# A minibinder against SecB from Thermoanaerobacteraceae

The binder covers three neighboring features of the preprotein translocase subunit SecB: a short helix, an exposed strand edge and a largely hydrophobic loop near the C-terminus. The structures described here are predictions, and every effect on binding is judged from those computed complexes rather than measured.

Target sequence: MEDNYKEMIKNIELVNIYLSKLNCIRTSDHKKLLQGINVNFNHNFELGELRGDNFDCKASFNVKGVKEDIEILEINAEFIATYHLENASNIDKELIDKFVKINLPLNVWPYGRELISSMTVRMGLPPLILSTYKIV

Starting binder, 92 residues: NNNGNMKYTQQQIVQAFHKQLLARIKSEGEREQAEKDLKILRKLLKEIEALKKKGSKKSLKIAKEKEKEVKKIYDKNVDLYDKVVAEEAAAQ

Predicted starting complex, target first:
């Protein structure tokens, strides 16, 4: 596993990352903001299409603040990361799934951090900063 | 998994809101009052933080009363913001 994984990693190239979806909503009720808001952060990273020598990954980031069932703040973002790997469709899927779990976040987390920080500022809120990504 | 919770403090919200308010006010008198109110809000929020850190029943009761004053002053400035926005719309 580890030797096969290391060999696969040596041959993977990140060729593109782009934002495929973005939705940003904040309340127009400035008085509700003062009550204090806990903001829940979620992410989801998953494998997309495998096509010959390429594979796509989806990286989703969600920030949501709700007060008394009313939406105060939400940011939904999806990035598509495309990787080149010769004969990707023939590679052991367990190895690619491990890549999506271990390596993909390292490439996409900075994109999610920057977007959430910049969008909260543009939405008239203090910058919301993601913590460092923790490998577990 | 790297899911989690984050939060905004009242100090952060007050500061961010007043930045937007002060940027829109054209009347010098209203801007001066909004700046004065911001100073009062910062002081009250700092006092509230200190009282909550003490944590006694008496300190928490005083903090709760000061929170009502924060809300009163903040809401007054939100009302001013709404007025300024309405005046901008009427001028177009």
């Amino acid at each position: 596993m580890e030797d096969n994984y290391k060999e696969m990693i040596k041959n993977i190239e990140l060729v593109n990352i782009y934002l495929s979806k973005l939705n940003c909503i904040r309340t127009s009720d400035h008085k509700k903001l003062l009550q204090g808001i806990n903001v829940n952060f979620n992410h989801n990273f998953e494998l997309g299409e495998l096509r010959g020598d390429n594979f796509d990954c989806k990286a989703s980031f969600n920030v949501k603040g709700v007060k008394e069932d009313i939406e105060i703040l939400e940011i939904n973002a999806e990035f598509i990361a495309t990787y080149h790997l010769e004969n990707a469709s023939n590679i052991d899927k367990e190895l690619i799934d491990k890549f999506v779990k271990i390596n993909l976040p390292l490439n996409v987390w900075p994109y999610g951090r920057e977007l959430i920080s910049s969008m909260t500022v543009r939405m008239g809120l203090p910058p919301l900063i993601l913590s460092t990504y923790k490998i577990v | 998994n790297n899911n989690g919770n984050m939060k905004y403090t009242q100090q952060q919200i007050v500061q961010a809101f007043h930045k937007q308010l002060l940027a829109r006010i054209k009347s010098e008198g209203e801007r001066e009052q909004a700046e004065k109110d911001l100073k009062i809000l910062r002081k009250l929020l700092k006092e509230i933080e200190a009282l909550k850190k003490k944590g006694s029943k008496k300190s928490l009761k005083i903090a709760k009363e000061k929170e009502k004053e924060v809300k009163k002053i903040y809401d007054k400035n939100v009302d001013l913001y709404d007025k300024v926005v309405a005046e901008e719309a009427a001028a177009q």

The binder's N-terminal loop and strand run along target residues I37 to H43. Its helix 1 lies between the target's P126 loop and H30 helix, and its helix 3 faces H30, K31 and L34. Each step makes one or more substitutions in the binder and is compared with the reference, the best design up to that point.

## The strand beside the P126 loop

Step 1 is Y8W. Binder Y8 pairs with the backbone of target I37, packs against L125, P126 and L128, and hydrogen-bonds to the P126 backbone. The substitution is computed to be favorable, and this design becomes the reference. W8 loses the I37 pairing but keeps the loop contacts and reaches L73, while binder I13 gains L34 and P126. The larger ring probably fills more of this hydrophobic patch.

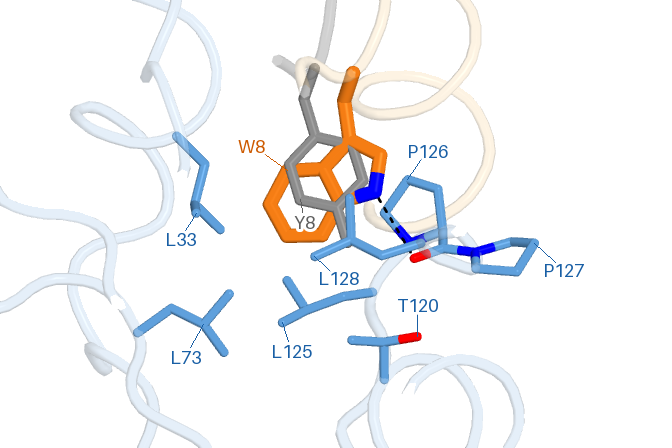
Y8W near target L73, L125, P126 and L128, with the old side chain in gray, the new one in orange and target residues in blue. Here and below, any dashes link polar atoms that lie close in one sampled model; the description keeps to bonds found in a majority of the models.

## Facing H30 and K31

Step 2, F17R, replaces a helix 1 ring that rests on target H30. It scores far below the reference. R17 still touches H30 and hydrogen-bonds to it, but brings a positive charge close to target R26, and binder Y74 stops packing on H30. Repulsion and the loss of the aromatic ring may both contribute.

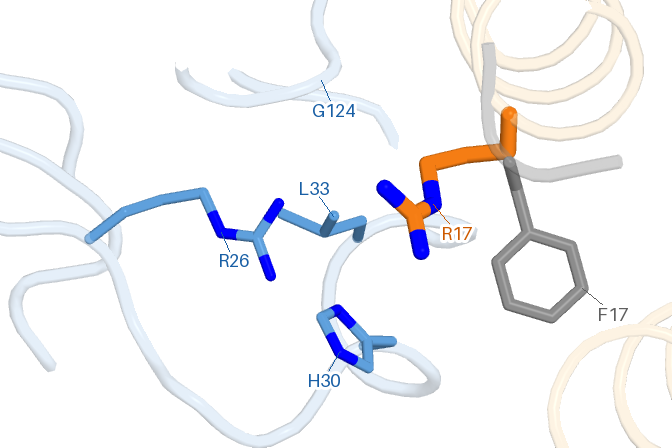
F17R beside target R26, H30 and L33.

In step 3, D79R alters the helix 3 residue that forms a salt bridge with target K31. The result is computed to be unfavorable. R79 places its own positive charge near K31, so an attraction has likely become a repulsion.

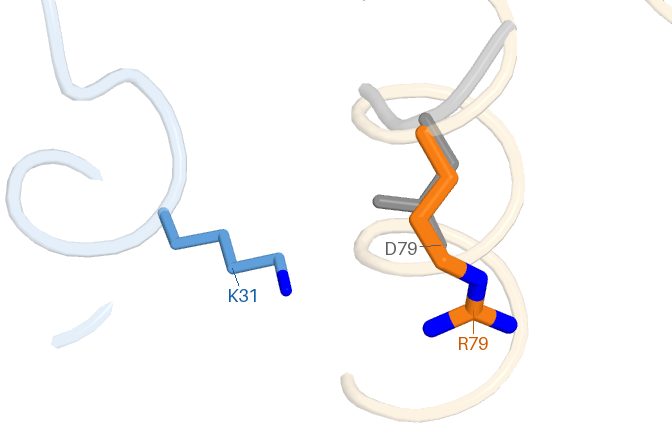
D79R and target K31.

Step 4 combines Q10L+F17L+D75E. In the reference, Q10 packs on target L34 and hydrogen-bonds to its backbone, F17 lies against H30, and D75 touches K31. Together they score well below the reference. L10 keeps the packing but cannot make the side-chain hydrogen bond, L17 contacts L33 instead of H30, and E75 stays on K31. Binder Y74 again loses its packing on H30. Disruption around that histidine is a plausible cause, though the three substitutions cannot be separated.

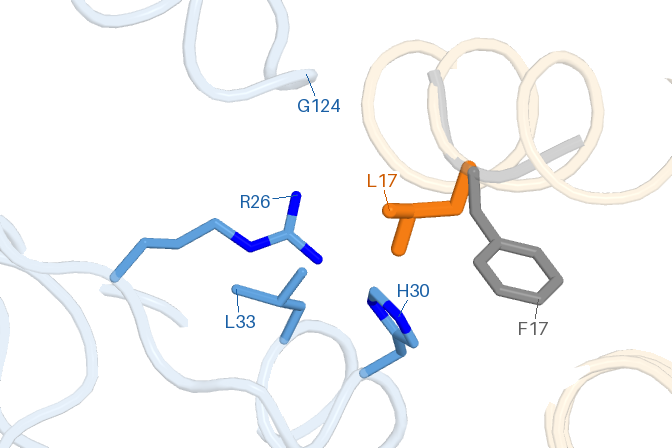
F17L with target R26, H30 and L33.

Step 5 returns to the salt bridge with target K31, this time with D79P. It is computed to be strongly unfavorable. P79 has no stable target contact, and binder Q10 loses its hydrogen bond to L34. Besides removing the charge, proline probably distorts helix 3, which would explain a larger penalty than arginine's.

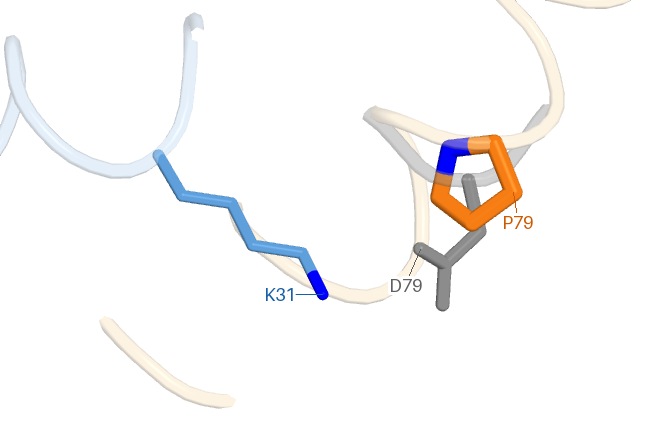
D79P and target K31.

## Along the strand edge and the adjoining loop

Step 6 is M6Y. Binder M6 pairs with the backbone of target V39, and its side chain lies among F41, L128 and L130. The design scores above the reference and replaces it, carrying Y6 and W8 forward. Y6 retains those contacts and adds a hydrogen bond to the S131 backbone, while W8 gains V39, T120 and a bond to the P127 backbone. Tyrosine seems to suit the site by offering a ring to the hydrophobic residues and a hydroxyl to the backbone beyond them.

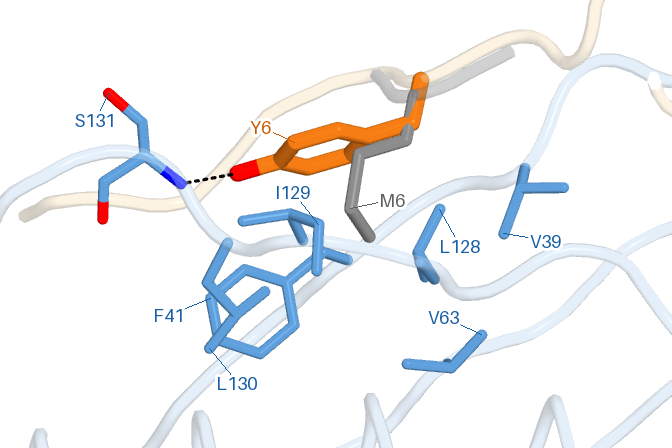
M6Y among target V39, F41, L128, L130 and S131.

N1S, in step 7, changes the binder's first residue, which only grazes target H43. It scores level with the reference and is not kept. S1 is just as loosely engaged, as might be expected at a chain end.

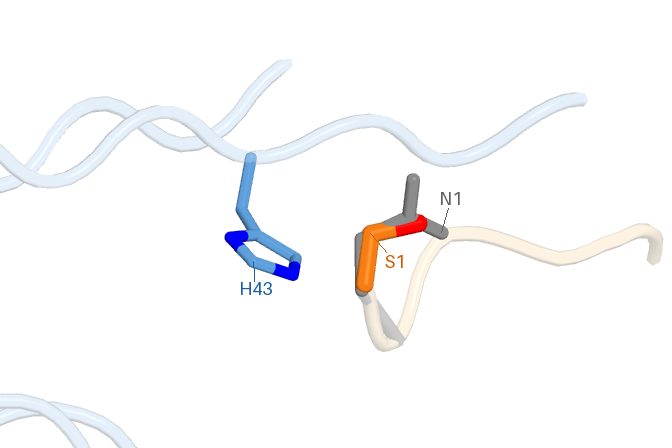
N1S near target H43.

Step 8 tries Q12M, at a helix 1 position that packs on target P126. The substitution is computed to be neutral, so Q12 stays. M12 also packs on P126, and binder W8 trades its hydrogen bonds to the loop for pairing with I37. The extra hydrophobicity appears to bring no net gain.

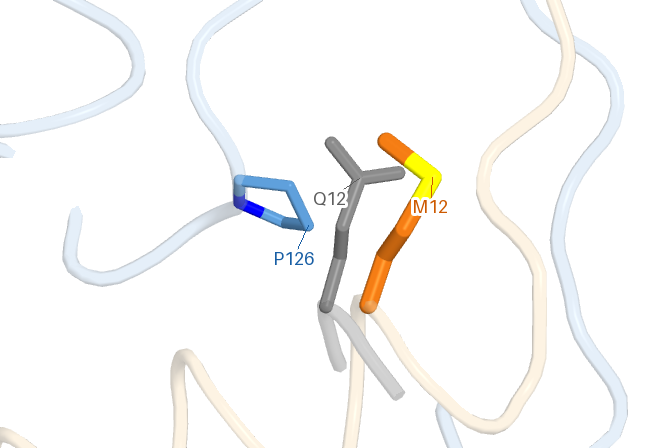
Q12M against target P126.

## Where the binder meets L33, L34 and I37

Step 9 makes N5K+W8Y+Q10S. Binder N5 hydrogen-bonds to target N40. W8 packs on V39, L73, T120, L125, P126 and L128 and bonds to the loop backbone, while Q10 both packs on and bonds to L34. The combination is computed to be favorable and becomes the reference, with Y6 retained.

K5 only brushes V39 and N40. Y8 gives up L73, T120 and the P127 bond, but restores backbone pairing with I37 and packs against it, as binder I13 now does too. S10 keeps the bond to the L34 backbone. A better fit along I37 may be the reason, but no single substitution can take the credit, and tryptophan's earlier advantage may depend on its neighbors.

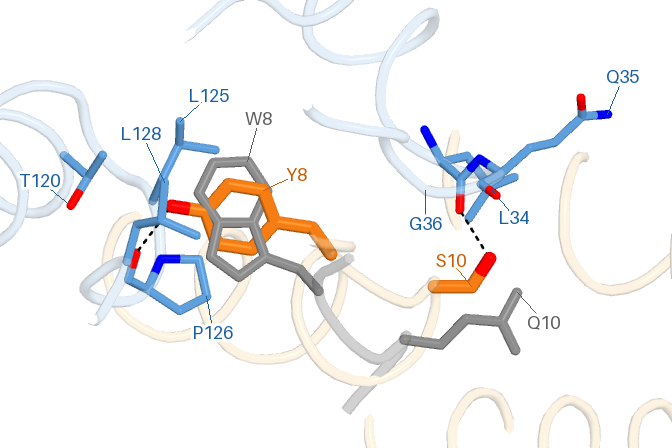
W8Y and Q10S with target L34, Q35, T120, L125, P126 and L128.

Step 10, S10Q, puts glutamine back where serine hydrogen-bonds to the backbone of target L34. The score is essentially unchanged, and S10 remains. Q10 makes the same bond and also touches Q35. Either polar residue seems adequate, which suggests that the gain in step 9 comes from position 5, position 8 or both.

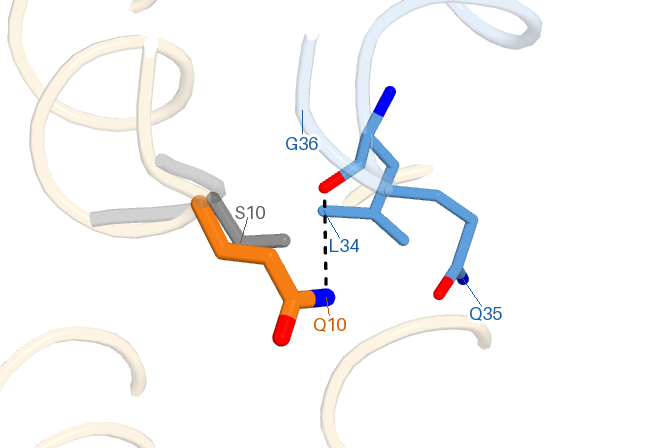
S10Q beside target L34, Q35 and G36.

In step 11, D75Y replaces a helix 3 residue that packs against target K31. It is computed to be about neutral and is not adopted. Y75 packs on K31 as well, so the charge at this position apparently matters little, unlike that at 79.

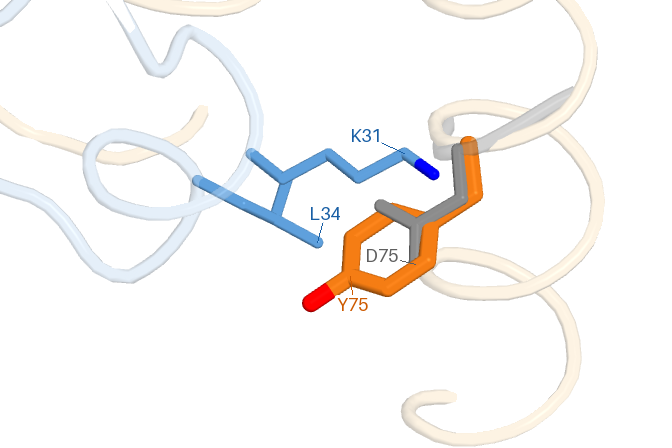
D75Y near target K31 and L34.

Step 12 is I13K, where the binder's isoleucine sits against target L33 and I37. This design falls far below the reference. K13 leaves both partners and touches L34, and binder Y8 loses its I37 pairing along with its packing on V39 and L125. A charged side chain probably fits poorly in this hydrophobic junction and unsettles the neighboring strand.

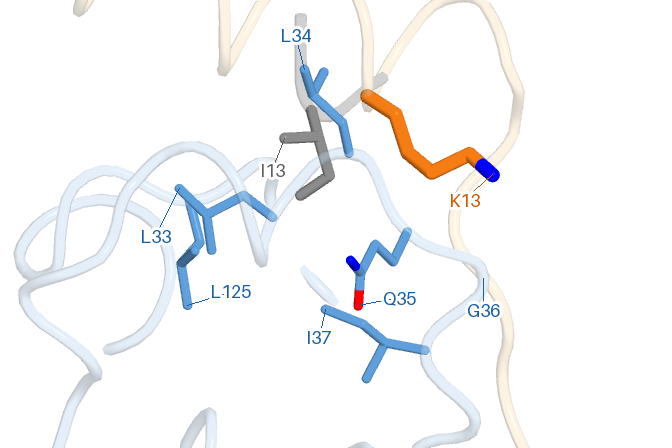
I13K among target L33, L34, I37 and L125.

## The N-terminal loop and the face of helix 1

Step 13 tests N3E. Binder N3 packs on target N42 and hydrogen-bonds to it and to the H43 backbone. The variant scores below the reference. E3 keeps only the packing. Asparagine's short amide can both donate and accept hydrogen bonds, and the longer, accepting-only carboxylate likely cannot reproduce that arrangement.

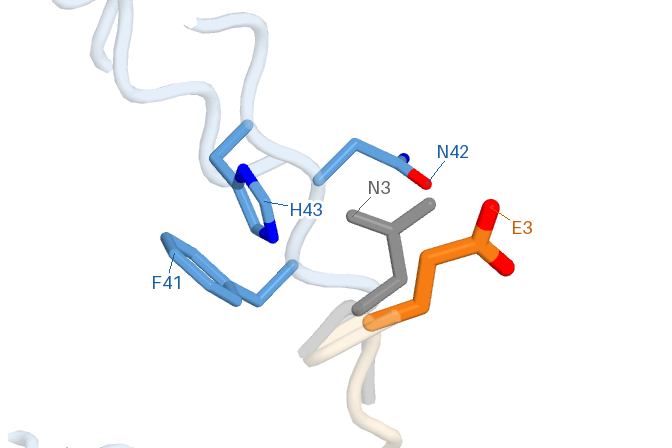
N3E with target F41, N42 and H43.

Step 14 brings N2I+N3R+K7L. Binder N2 hydrogen-bonds to target H43 and the K134 backbone and packs on W109, Y133 and K134. N3 bonds to N42 and H43, and K7 hardly reaches I37 and N38. The set is computed to be highly unfavorable. I2 now lies by N40 and N42, R3 pairs with F41 and touches N42 and H43, and L7 remains peripheral. The N-terminus appears to slip along the target strand and abandon the W109, Y133 and K134 patch, although which substitution drives this is unresolved.

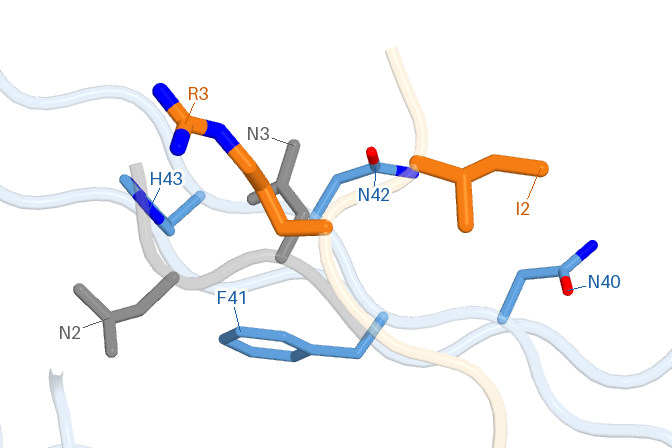
N2I and N3R along target N40 to H43, with the old binder laid onto the new pose.

With F17I, step 15 again replaces the ring lying on target H30. It scores far below the reference. I17 touches H30 and L34, but binder V70 and K71 lose L34, and Y74 loses its bond to the H30 backbone. Arginine, leucine (with other substitutions) and isoleucine all weaken the contacts of Y74, suggesting that the phenyl ring helps seat helix 3 against the target.

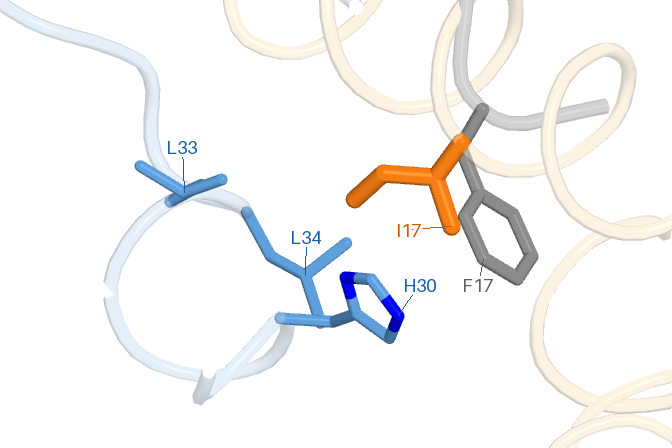
F17I beside target H30, L33 and L34.

Step 16 is N2G+N3F+D79N. It alters the N2 contacts with target H43, W109, Y133 and K134, the N3 bonds to N42 and H43, and the D79 salt bridge to K31. The computed effect is unfavorable. G2 keeps only a backbone bond with H43, F3 packs on N40, and N79 hydrogen-bonds to K31 without a charge. Any of these losses could contribute, and new contacts between binder N1 and target N44 do not appear to compensate.

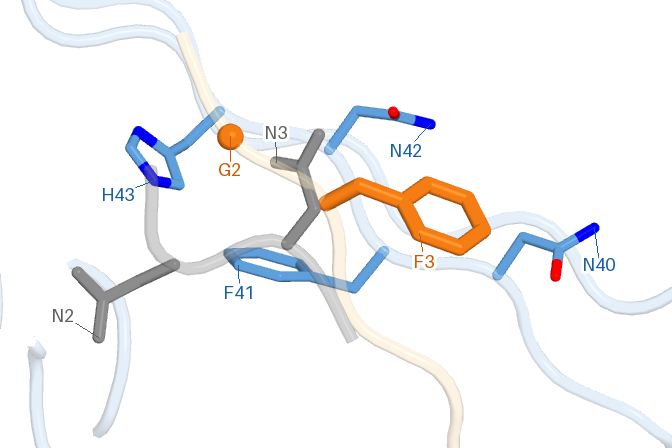
N2G and N3F along target N40 to H43, with the old binder superimposed on the new pose.

Step 17 joins Q12W+I13V+K71L. Binder Q12 has only a glancing contact with target P126, I13 packs on L33 and I37, and K71 rests on L34. The design scores well below the reference. W12 remains marginal, V13 keeps L33 but loses I37, and L71 lies on H30 and K31 instead of L34. Binder F17 also loses H30, and Q20 its bond to the G124 backbone. The helices may be less well seated, but the cause cannot be pinned on one substitution.

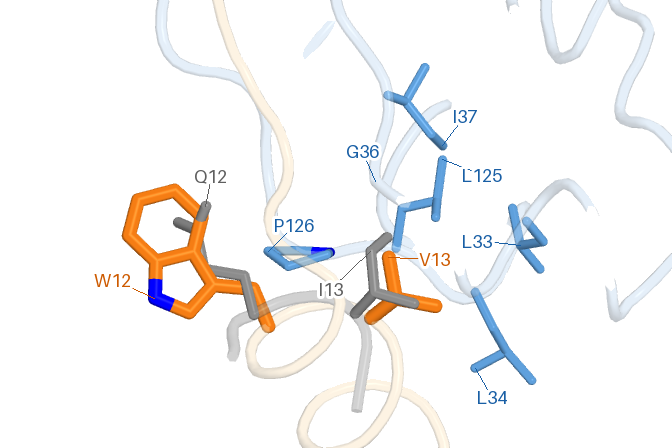
I13V and Q12W near target L33, L34, I37, L125 and P126.

## What the SecB surface asks of a binder

The best design comes from step 9 and differs from the start by N5K+M6Y+Q10S. It scores far above the starting binder, and its interface is predicted with confidence.

Final sequence: NNNGKYKYTSQQIVQAFHKQLLARIKSEGEREQAEKDLKILRKLLKEIEALKKKGSKKSLKIAKEKEKEVKKIYDKNVDLYDKVVAEEAAAQ

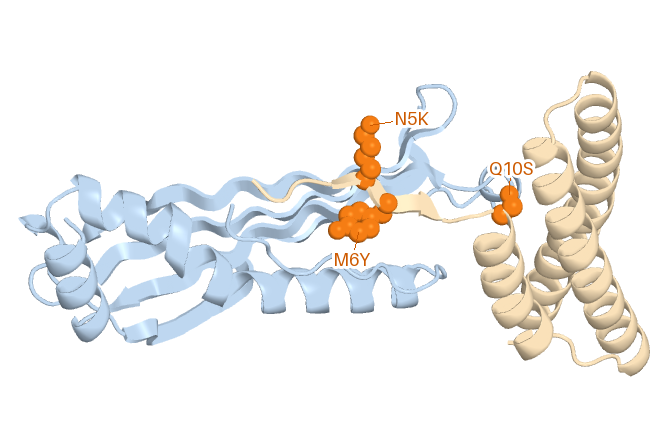
The final complex, with the target in pale blue, the binder in pale orange and the side chains that differ from the start as orange spheres.

The predictions favor a strand that pairs with target F41, V39 and I37 through binder positions 4, 6 and 8. Position 6 prefers tyrosine to methionine, covering F41, L128 and L130 while reaching the S131 backbone. Position 8 carries a large aromatic against the P126 loop, with tyrosine or tryptophan favored depending on context. Asparagines at 2 and 3 hold the N-terminus against N42, H43 and the K134 region.

On the helices, the models favor a polar residue at 10 for the L34 backbone, isoleucine at 13 for L33 and I37, phenylalanine at 17 for H30, and aspartate at 79 for K31. Y74, V78 and Y81 also cover H30, though they are not varied here. Positions 1, 12 and 75 tolerate the single substitutions tried. The predictions argue against positive charge near target R26 or K31, lysine at 13, a nonaromatic residue at 17, proline at 79, and replacing the hydrogen-bonding asparagines of the N-terminal loop.